A nanobody against a bacterial MarR family regulator

A tyrosine sits in the last turn of a helix in this MarR family transcriptional regulator, just before the chain bends into a loop. That corner and its neighboring helices form the site for a nanobody, mutated here one position at a time. Every structure and binding outcome below comes from computational prediction, not from measurement.

The target sequence is: MEKDQKLDAVLFFIIEKVHKAARRHSQEEFYKAGYDITLDQWLVLKKIYDADKINQNELAEALFKDKASITRILNLLLTKKLVKKTEDTDKRAFNLSLTPTGKQFYADLLIIVNKLRKQYTESISGAEQAELKKLLSKILDNIK

The starting nanobody is: EVQLVESGGGLVQAGGSLRLSCVASGIISSKSPMAWYRQPPGNERDWVATIRGGELYYADSVKGRFTVSRDNAKNTLYLQMNSLEPEDTATYYCWDGSRLIWGQGTLVTVSS

This is the structural model for those sequences.
Amino acid sequence: MEKDQKLDAVLFFIIEKVHKAARRHSQEEFYKAGYDITLDQWLVLKKIYDADKINQNELAEALFKDKASITRILNLLLTKKLVKKTEDTDKRAFNLSLTPTGKQFYADLLIIVNKLRKQYTESISGAEQAELKKLLSKILDNIK
Amino acid sequence: EVQLVESGGGLVQAGGSLRLSCVASGIISSKSPMAWYRQPPGNERDWVATIRGGELYYADSVKGRFTVSRDNAKNTLYLQMNSLEPEDTATYYCWDGSRLIWGQGTLVTVSS
Repeated sequence: MEKDQKLDAVLFFIIEKVHKAARRHSQEEFYKAGYDITLDQWLVLKKIYDADKINQNELAEALFKDKASITRILNLLLTKKLVKKTEDTDKRAFNLSLTPTGKQFYADLLIIVNKLRKQYTESISGAEQAELKKLLSKILDNIK
Repeated sequence: EVQLVESGGGLVQAGGSLRLSCVASGIISSKSPMAWYRQPPGNERDWVATIRGGELYYADSVKGRFTVSRDNAKNTLYLQMNSLEPEDTATYYCWDGSRLIWGQGTLVTVSS
């Protein structure tokens, strides 16, 4: 009978721990910095900013979240007037984009996010980060 | 439209004290997170202190020297700065986390 690795040495558990730790710390830093926003709301804002125009289904797929979670986040962001709905030229879905206030808020919060990213990758070279991203992408491709 | 206006900046010698004020043109809820940030010349805006409900948070570089407080009757946020150092030289900004607005800033210069 072959023995398995201890949990702390299992690759996917290490990935899960990094993910959970970074999420917890980032959320606390937003809170301490005087921001009333969750990390998930930030990720939605960022995806909308990057895409310039995106519908709710594409957003759920891109962020690997169920539609109900995305709807809840979007309703909060709409209420805060950080995002707005626009009709698609196709007329079959509403697209989302940042308002001018949303773009400024995104830019301000990005300053904090960039500081955290630098902190989390301290002593990890750009080359090492690029290789890590490549390896994680290969794993993702093997899964689907 | 609510505006935040900072005041109280100026030139001070190292070791000195200044008190900054940030007055809102409208009512600010006592539960609203309010913060001070600062931007040293040629650098990015750095977080200094936050007051959120009854909780106070400070950046490590200012703990024990700076005190944030709020007077809700006057819609005013304060930053008491003691034992000032040249490294504290910056434009100081007020932030209202509920309305998502910045003030225009007030310059603090600490000379040696």

Numbering runs sequentially along each chain, without an antibody scheme. The target's helix ends with Tyr31, Lys32 and Ala33, and the loop continues through Gly34, Tyr35 and Asp36. The nanobody meets this stretch with all three CDR loops and with framework residues Tyr37 and Trp47, while its Asp46, Leu100 and Trp102 reach other parts of the site. Each variant is made from, and compared with, the best design so far, called the parent.

What does R52V do? The nanobody's Arg52, in CDR2, lies against the target's Tyr31 and hydrogen bonds to the backbone of Tyr31 and Tyr35. Computed binding goes down sharply, and the model finds no reliable placement for the variant. Valine is short and has no side-chain hydrogen bond donor, so it probably cannot replace those links.

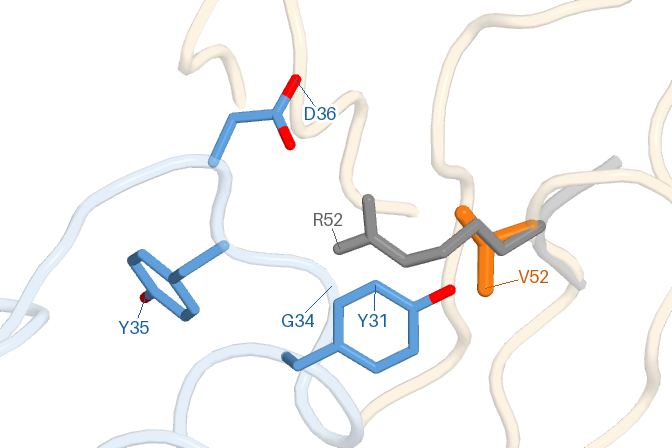
R52V on the parent's pose, with the old side chain gray, the new one orange, and target residues Tyr31, Gly34, Tyr35 and Asp36 blue. The close-ups each come from a single predicted structure, whose polar contacts are dashed; the text goes by what most predictions agree on, which may be fewer bonds.

How does R52L fare, with leucine in place of the same arginine beside the target's Tyr31 and Tyr35? This variant is far less likely to bind, by the model, and its position is uncertain. Leucine reaches farther than valine, but it too offers nothing to backbone carbonyl oxygens.

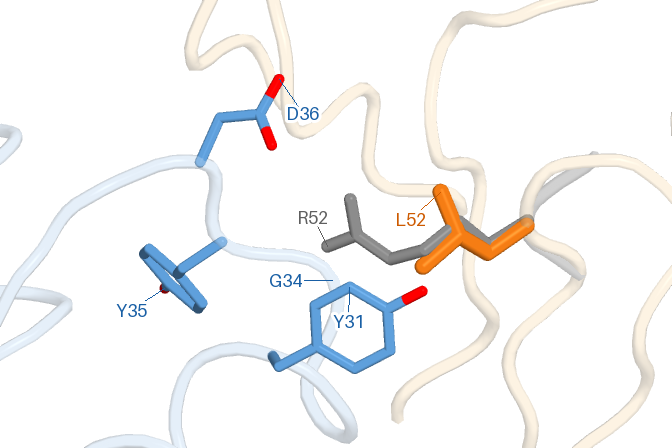
R52L on the parent's pose, beside the target's Tyr31, Tyr35 and Asp36.

What follows from T50S? The nanobody's Thr50, also in CDR2, hydrogen bonds to the backbone of the target's Lys32. Computed binding goes down, with no dependable pose. Serine keeps a hydroxyl but lacks threonine's methyl group, which may help hold that hydroxyl in position.

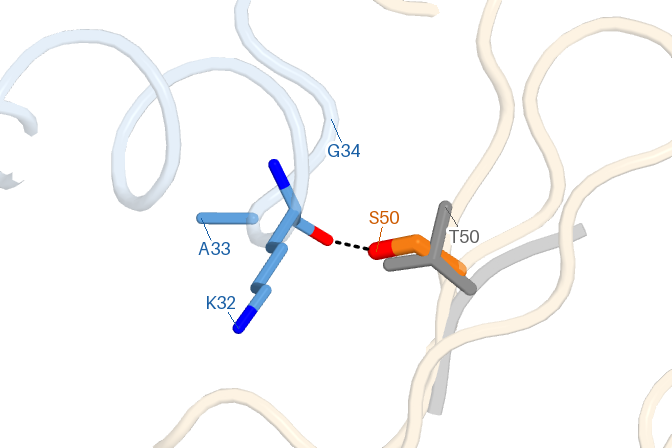
T50S near the target's Lys32, Ala33 and Gly34.

What about G54S, at a CDR2 glycine with no lasting contact with the target? Computed binding stays about level. Serine makes no regular contact either, which suggests room for a small side chain but little for it to do. The parent keeps its glycine.

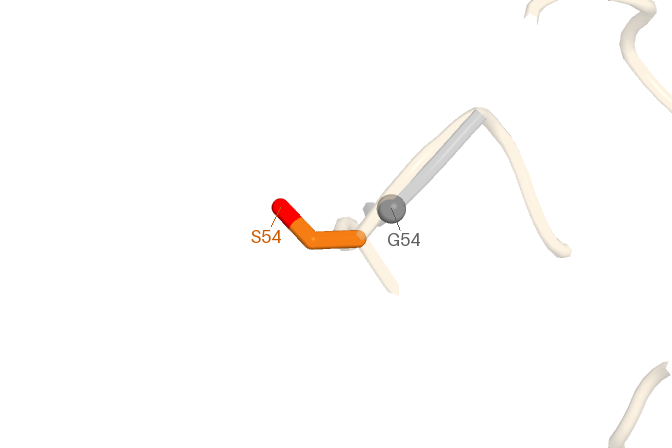
G54S, with no target residue close enough to draw.

How does the model respond to P33H? The nanobody's Pro33, in CDR1, rests against the target's Gly34. The variant is less likely to bind, by the model, and cannot be placed with confidence. Glycine lets a partner come very close to the backbone, so compact proline may fit where the larger histidine is crowded.

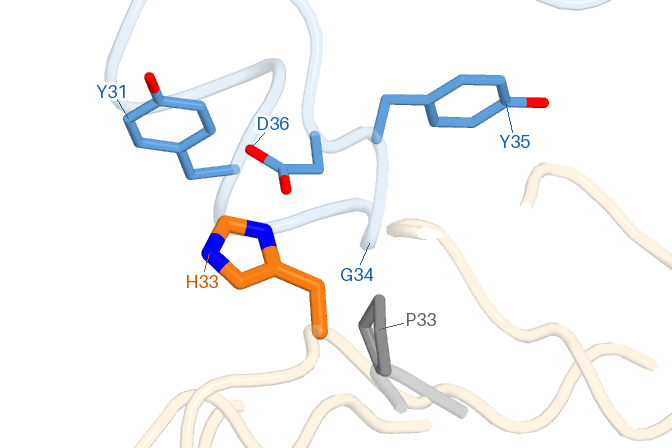
P33H beside the target's Tyr31, Gly34, Tyr35 and Asp36.

What happens with R52W, which exchanges the nanobody arginine bonded to the target's Tyr31 and Tyr35 backbone for tryptophan? Computed binding goes down, though less steeply than with valine or leucine, and the pose is unresolved. Tryptophan offers a flat surface and a hydrogen bond donor, but its rigid rings probably cannot reproduce arginine's geometry.

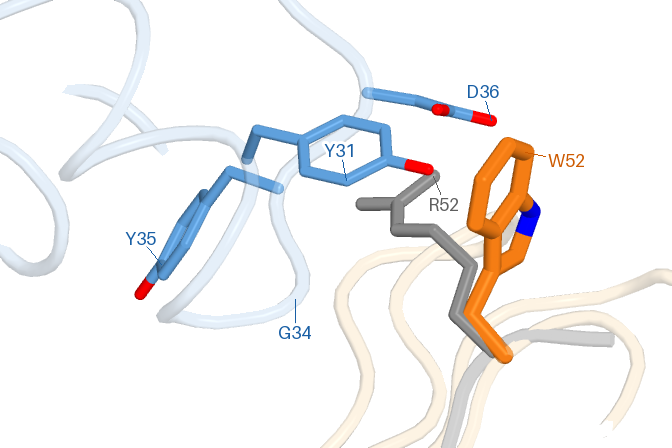
R52W on the parent's pose, near the target's Tyr31, Tyr35 and Asp36.

Where does G97K lead? The nanobody's Gly97, in CDR3, only grazes the target's Gly34 and Asp36. Computed binding goes down a long way, and no trustworthy pose emerges. Although lysine could in principle pair with an aspartate, it may be too large here, or CDR3 may need a backbone shape that glycine adopts easily.

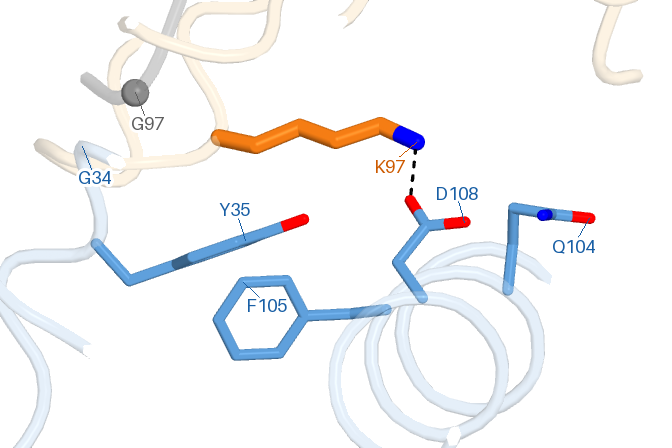
G97K among the target's Gly34, Tyr35, Gln104, Phe105 and Asp108.

What is the effect of T50A, at the nanobody threonine that bonds to the target's Lys32 backbone? By the model, binding becomes much less likely, with no settled placement. Alanine has no hydroxyl, and its loss is larger than serine's. Together the two variants suggest that both the hydroxyl and threonine's branched shape contribute.

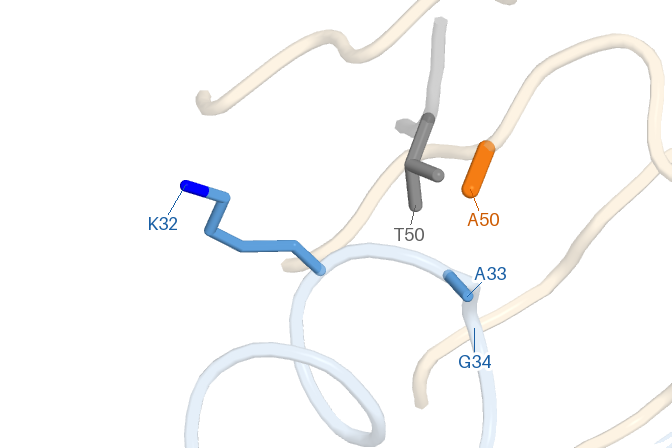
T50A near the target's Lys32, Ala33 and Gly34.

What comes of Y57F? The nanobody's Tyr57, in CDR2, lies against the target's Tyr31 and Lys32. Computed binding goes up, and this variant becomes the parent. Phenylalanine touches the same residues, so the contacts alone do not explain the gain. The old hydroxyl had no hydrogen bond to the target, and removing it may spare the cost of shielding an unpaired polar group from water.

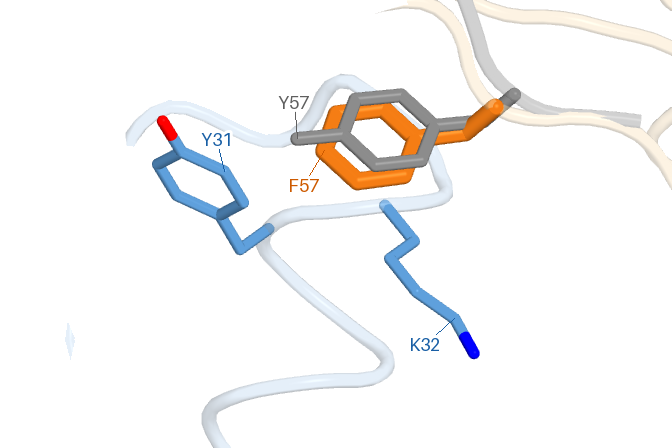
Y57F beside the target's Tyr31 and Lys32.

How does G53R compare with this parent? The nanobody's Gly53, in CDR2, has no persistent contact with the target. Computed binding goes down steeply, and the model cannot settle on a pose. No lost contact accounts for this. Glycine may allow a turn that positions the neighboring Arg52, and a bulky replacement could disturb it.

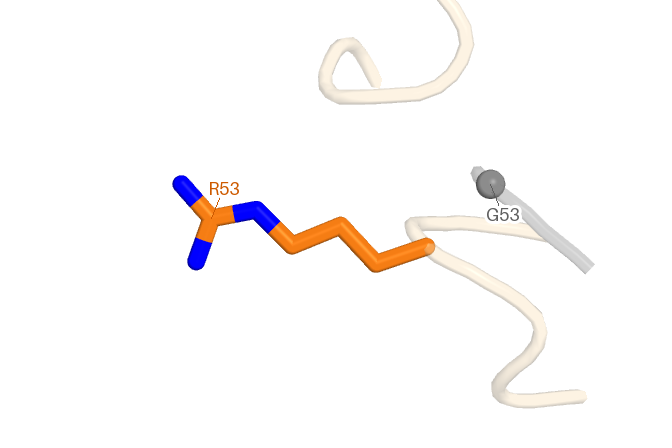
G53R, with no target residue near enough to show.

What does P33Y do at the CDR1 proline that rests on the target's Gly34? The variant is much less likely to bind, by the model, and has no reliable pose. Tyrosine is larger still than histidine, so crowding could explain both results, as could the loss of proline's restraint on the loop.

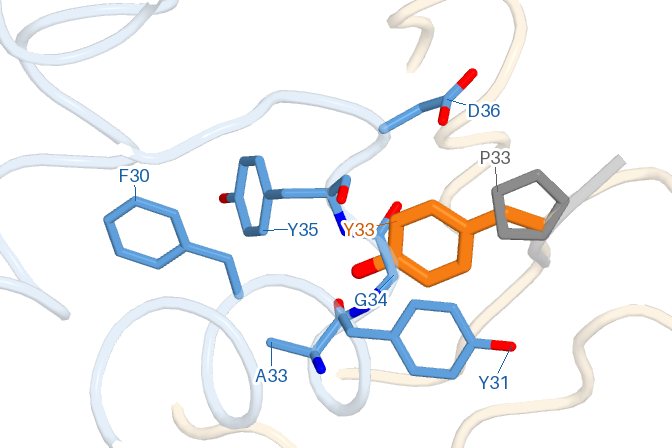
P33Y on the parent's pose, near the target's Tyr31, Ala33, Gly34 and Tyr35.

What about F57L, replacing the nanobody ring that lies against the target's Tyr31 and Lys32? Computed binding goes down. Leucine still touches both residues, so any difference probably lies in the quality of the fit. Its branched shape may sit less comfortably there than a flat ring, and being hydrophobic seems insufficient by itself.

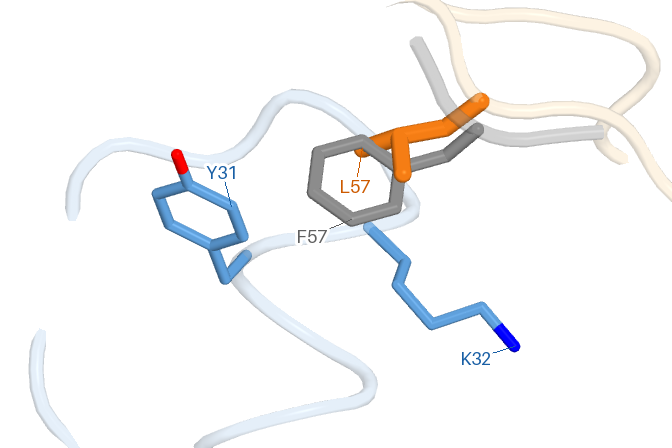
F57L beside the target's Tyr31 and Lys32.

How does R52I fare? In the current parent, the nanobody's Arg52 keeps its contacts with the target's Tyr31 and Tyr35 and also forms a salt bridge with Asp36. By the model, the variant is far less likely to bind, and its placement is doubtful. Isoleucine supplies neither side-chain hydrogen bonds nor charge, which probably leaves this polar pocket unsatisfied.

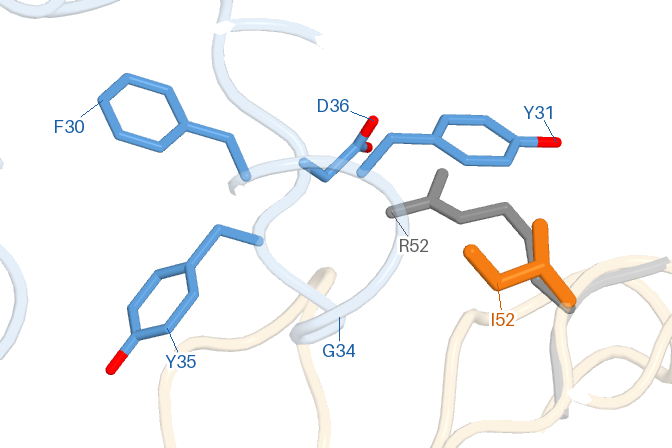
R52I on the parent's pose, near the target's Tyr31, Tyr35 and Asp36.

What happens when R52M puts a long, flexible methionine in place of the nanobody arginine linking the target's Tyr31, Tyr35 and Asp36? Computed binding goes down heavily. The nanobody adopts a different pose, with Met52 against the target's Ala33, Tyr35 and Ile112. Length without arginine's polar tip apparently cannot hold the original arrangement.

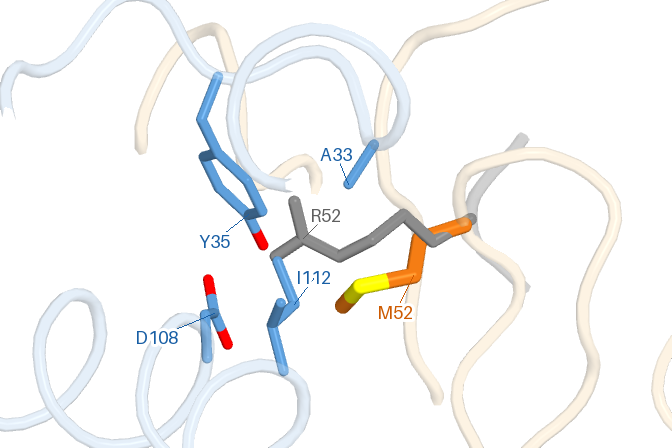
R52M with parent and variant superimposed, near the target's Ala33, Tyr35, Asp108 and Ile112.

What does F57Q do, putting an amide where the nanobody's ring meets the target's Tyr31 and Lys32? Computed binding is about unchanged, so the parent keeps phenylalanine. Gln57 touches only Lys32, while the nanobody's Arg52 gains another hydrogen bond to Tyr31. That bond may offset the lost packing, and it seems an aromatic ring is not the only workable choice here.

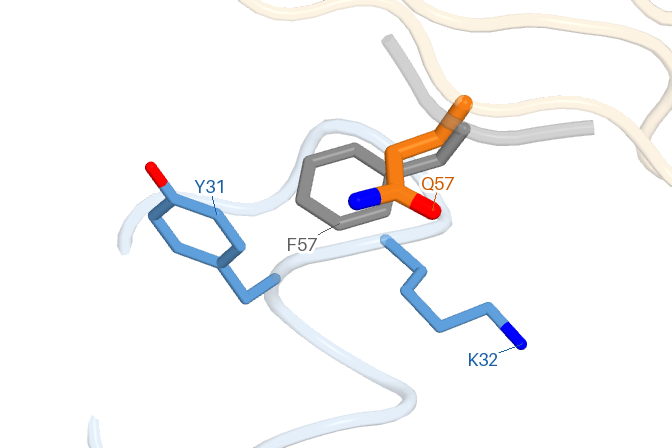
F57Q beside the target's Tyr31 and Lys32.

What follows from the charge reversal E55R? The nanobody's Glu55, in CDR2, hydrogen bonds to the target's Tyr31. The variant is more likely to bind, by the model, and takes over as the parent. Arg55 only brushes Tyr31, so no new direct contact explains the gain. Removing a negative charge near the nanobody's Arg52 might leave that residue freer to engage the target's Asp36, but this is conjecture.

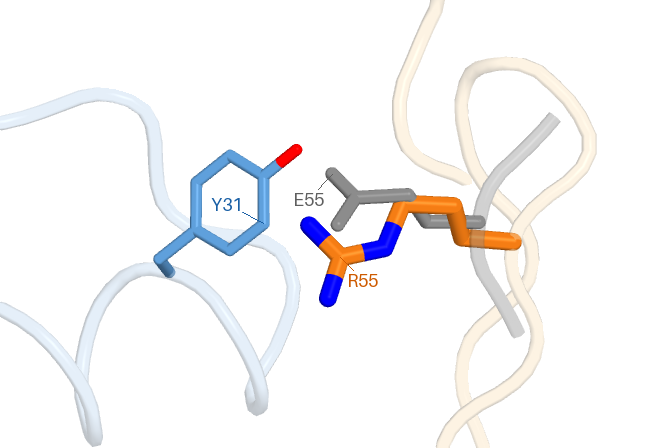
E55R beside the target's Tyr31.

How does R52K compare? In this parent, the nanobody's Arg52 lies against the target's Tyr31, bonds to its backbone and pairs with Asp36, though the Tyr35 bond is absent. Computed binding goes down sharply, leaving no dependable pose. Lysine keeps the positive charge, so charge alone seems inadequate. Arginine's flat guanidinium group can probably serve several partners in a way lysine's compact tip cannot.

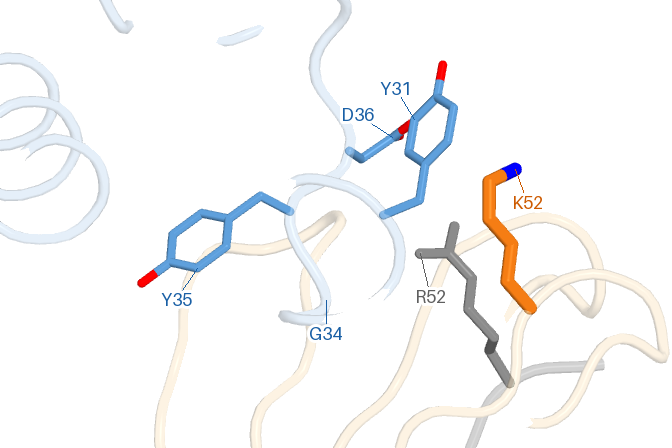
R52K near the target's Tyr31, Gly34, Tyr35 and Asp36.

What does R52V do in a parent carrying Phe57 and Arg55, where Arg52 engages the target's Tyr31 and Asp36? Binding is far less likely, by the model. Val52 still touches Tyr31, but the pose shifts. The nanobody's Phe57 leaves Tyr31, its Glu44 leaves the target's Ile111, and its Asp46 loses a salt bridge with the target's Lys115. Arg52 therefore appears to steady the whole interface.

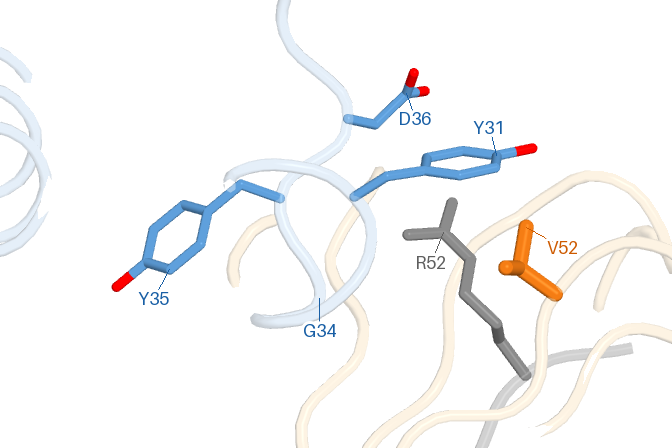
R52V near the target's Tyr31, Gly34, Tyr35 and Asp36.

The best design overall carries Y57F and E55R. It is far more likely to bind than the starting nanobody, by the model, and its interface is predicted with confidence.

Its sequence is: EVQLVESGGGLVQAGGSLRLSCVASGIISSKSPMAWYRQPPGNERDWVATIRGGRLFYADSVKGRFTVSRDNAKNTLYLQMNSLEPEDTATYYCWDGSRLIWGQGTLVTVSS

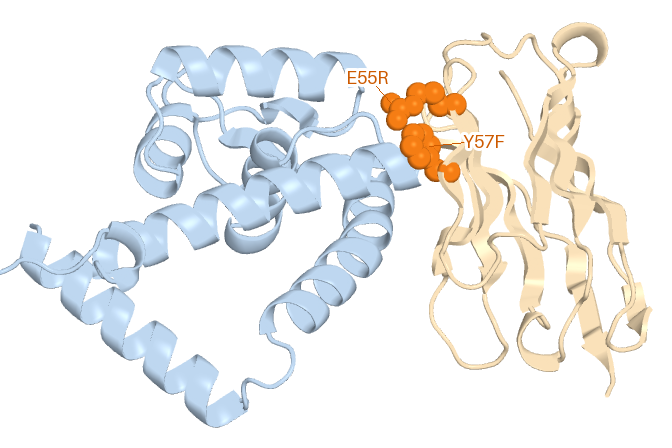
The final complex, with the target pale blue, the nanobody pale orange and the mutated side chains as orange spheres.

The predictions favor a binder that satisfies the exposed backbone where the target's helix ends. The nanobody's Arg52 bonds to the backbone of Tyr31, Thr50 and Trp47 to that of Lys32, Tyr37 to that of Ala33, and Trp95 to that of Gly34. Farther out, its Leu100 lies against the target's Leu82 and Phe105, Trp102 bonds to Asp108, Glu44 meets Ile111, and Asp46 pairs with Lys115. Of these nanobody positions only 50 and 52 are varied, so the contribution of the others is untested.

Where mutations give evidence, the model prefers arginine at nanobody position 52, spanning the target's Tyr31 and Asp36, with threonine at 50 and compact proline at 33. Phenylalanine suits 57, where glutamine does about as well, and arginine is favored over glutamate at 55. The predictions argue against hydrophobic residues or lysine at 52, smaller side chains at 50, aromatic rings at 33, leucine at 57, and long basic side chains in place of Gly53 or Gly97.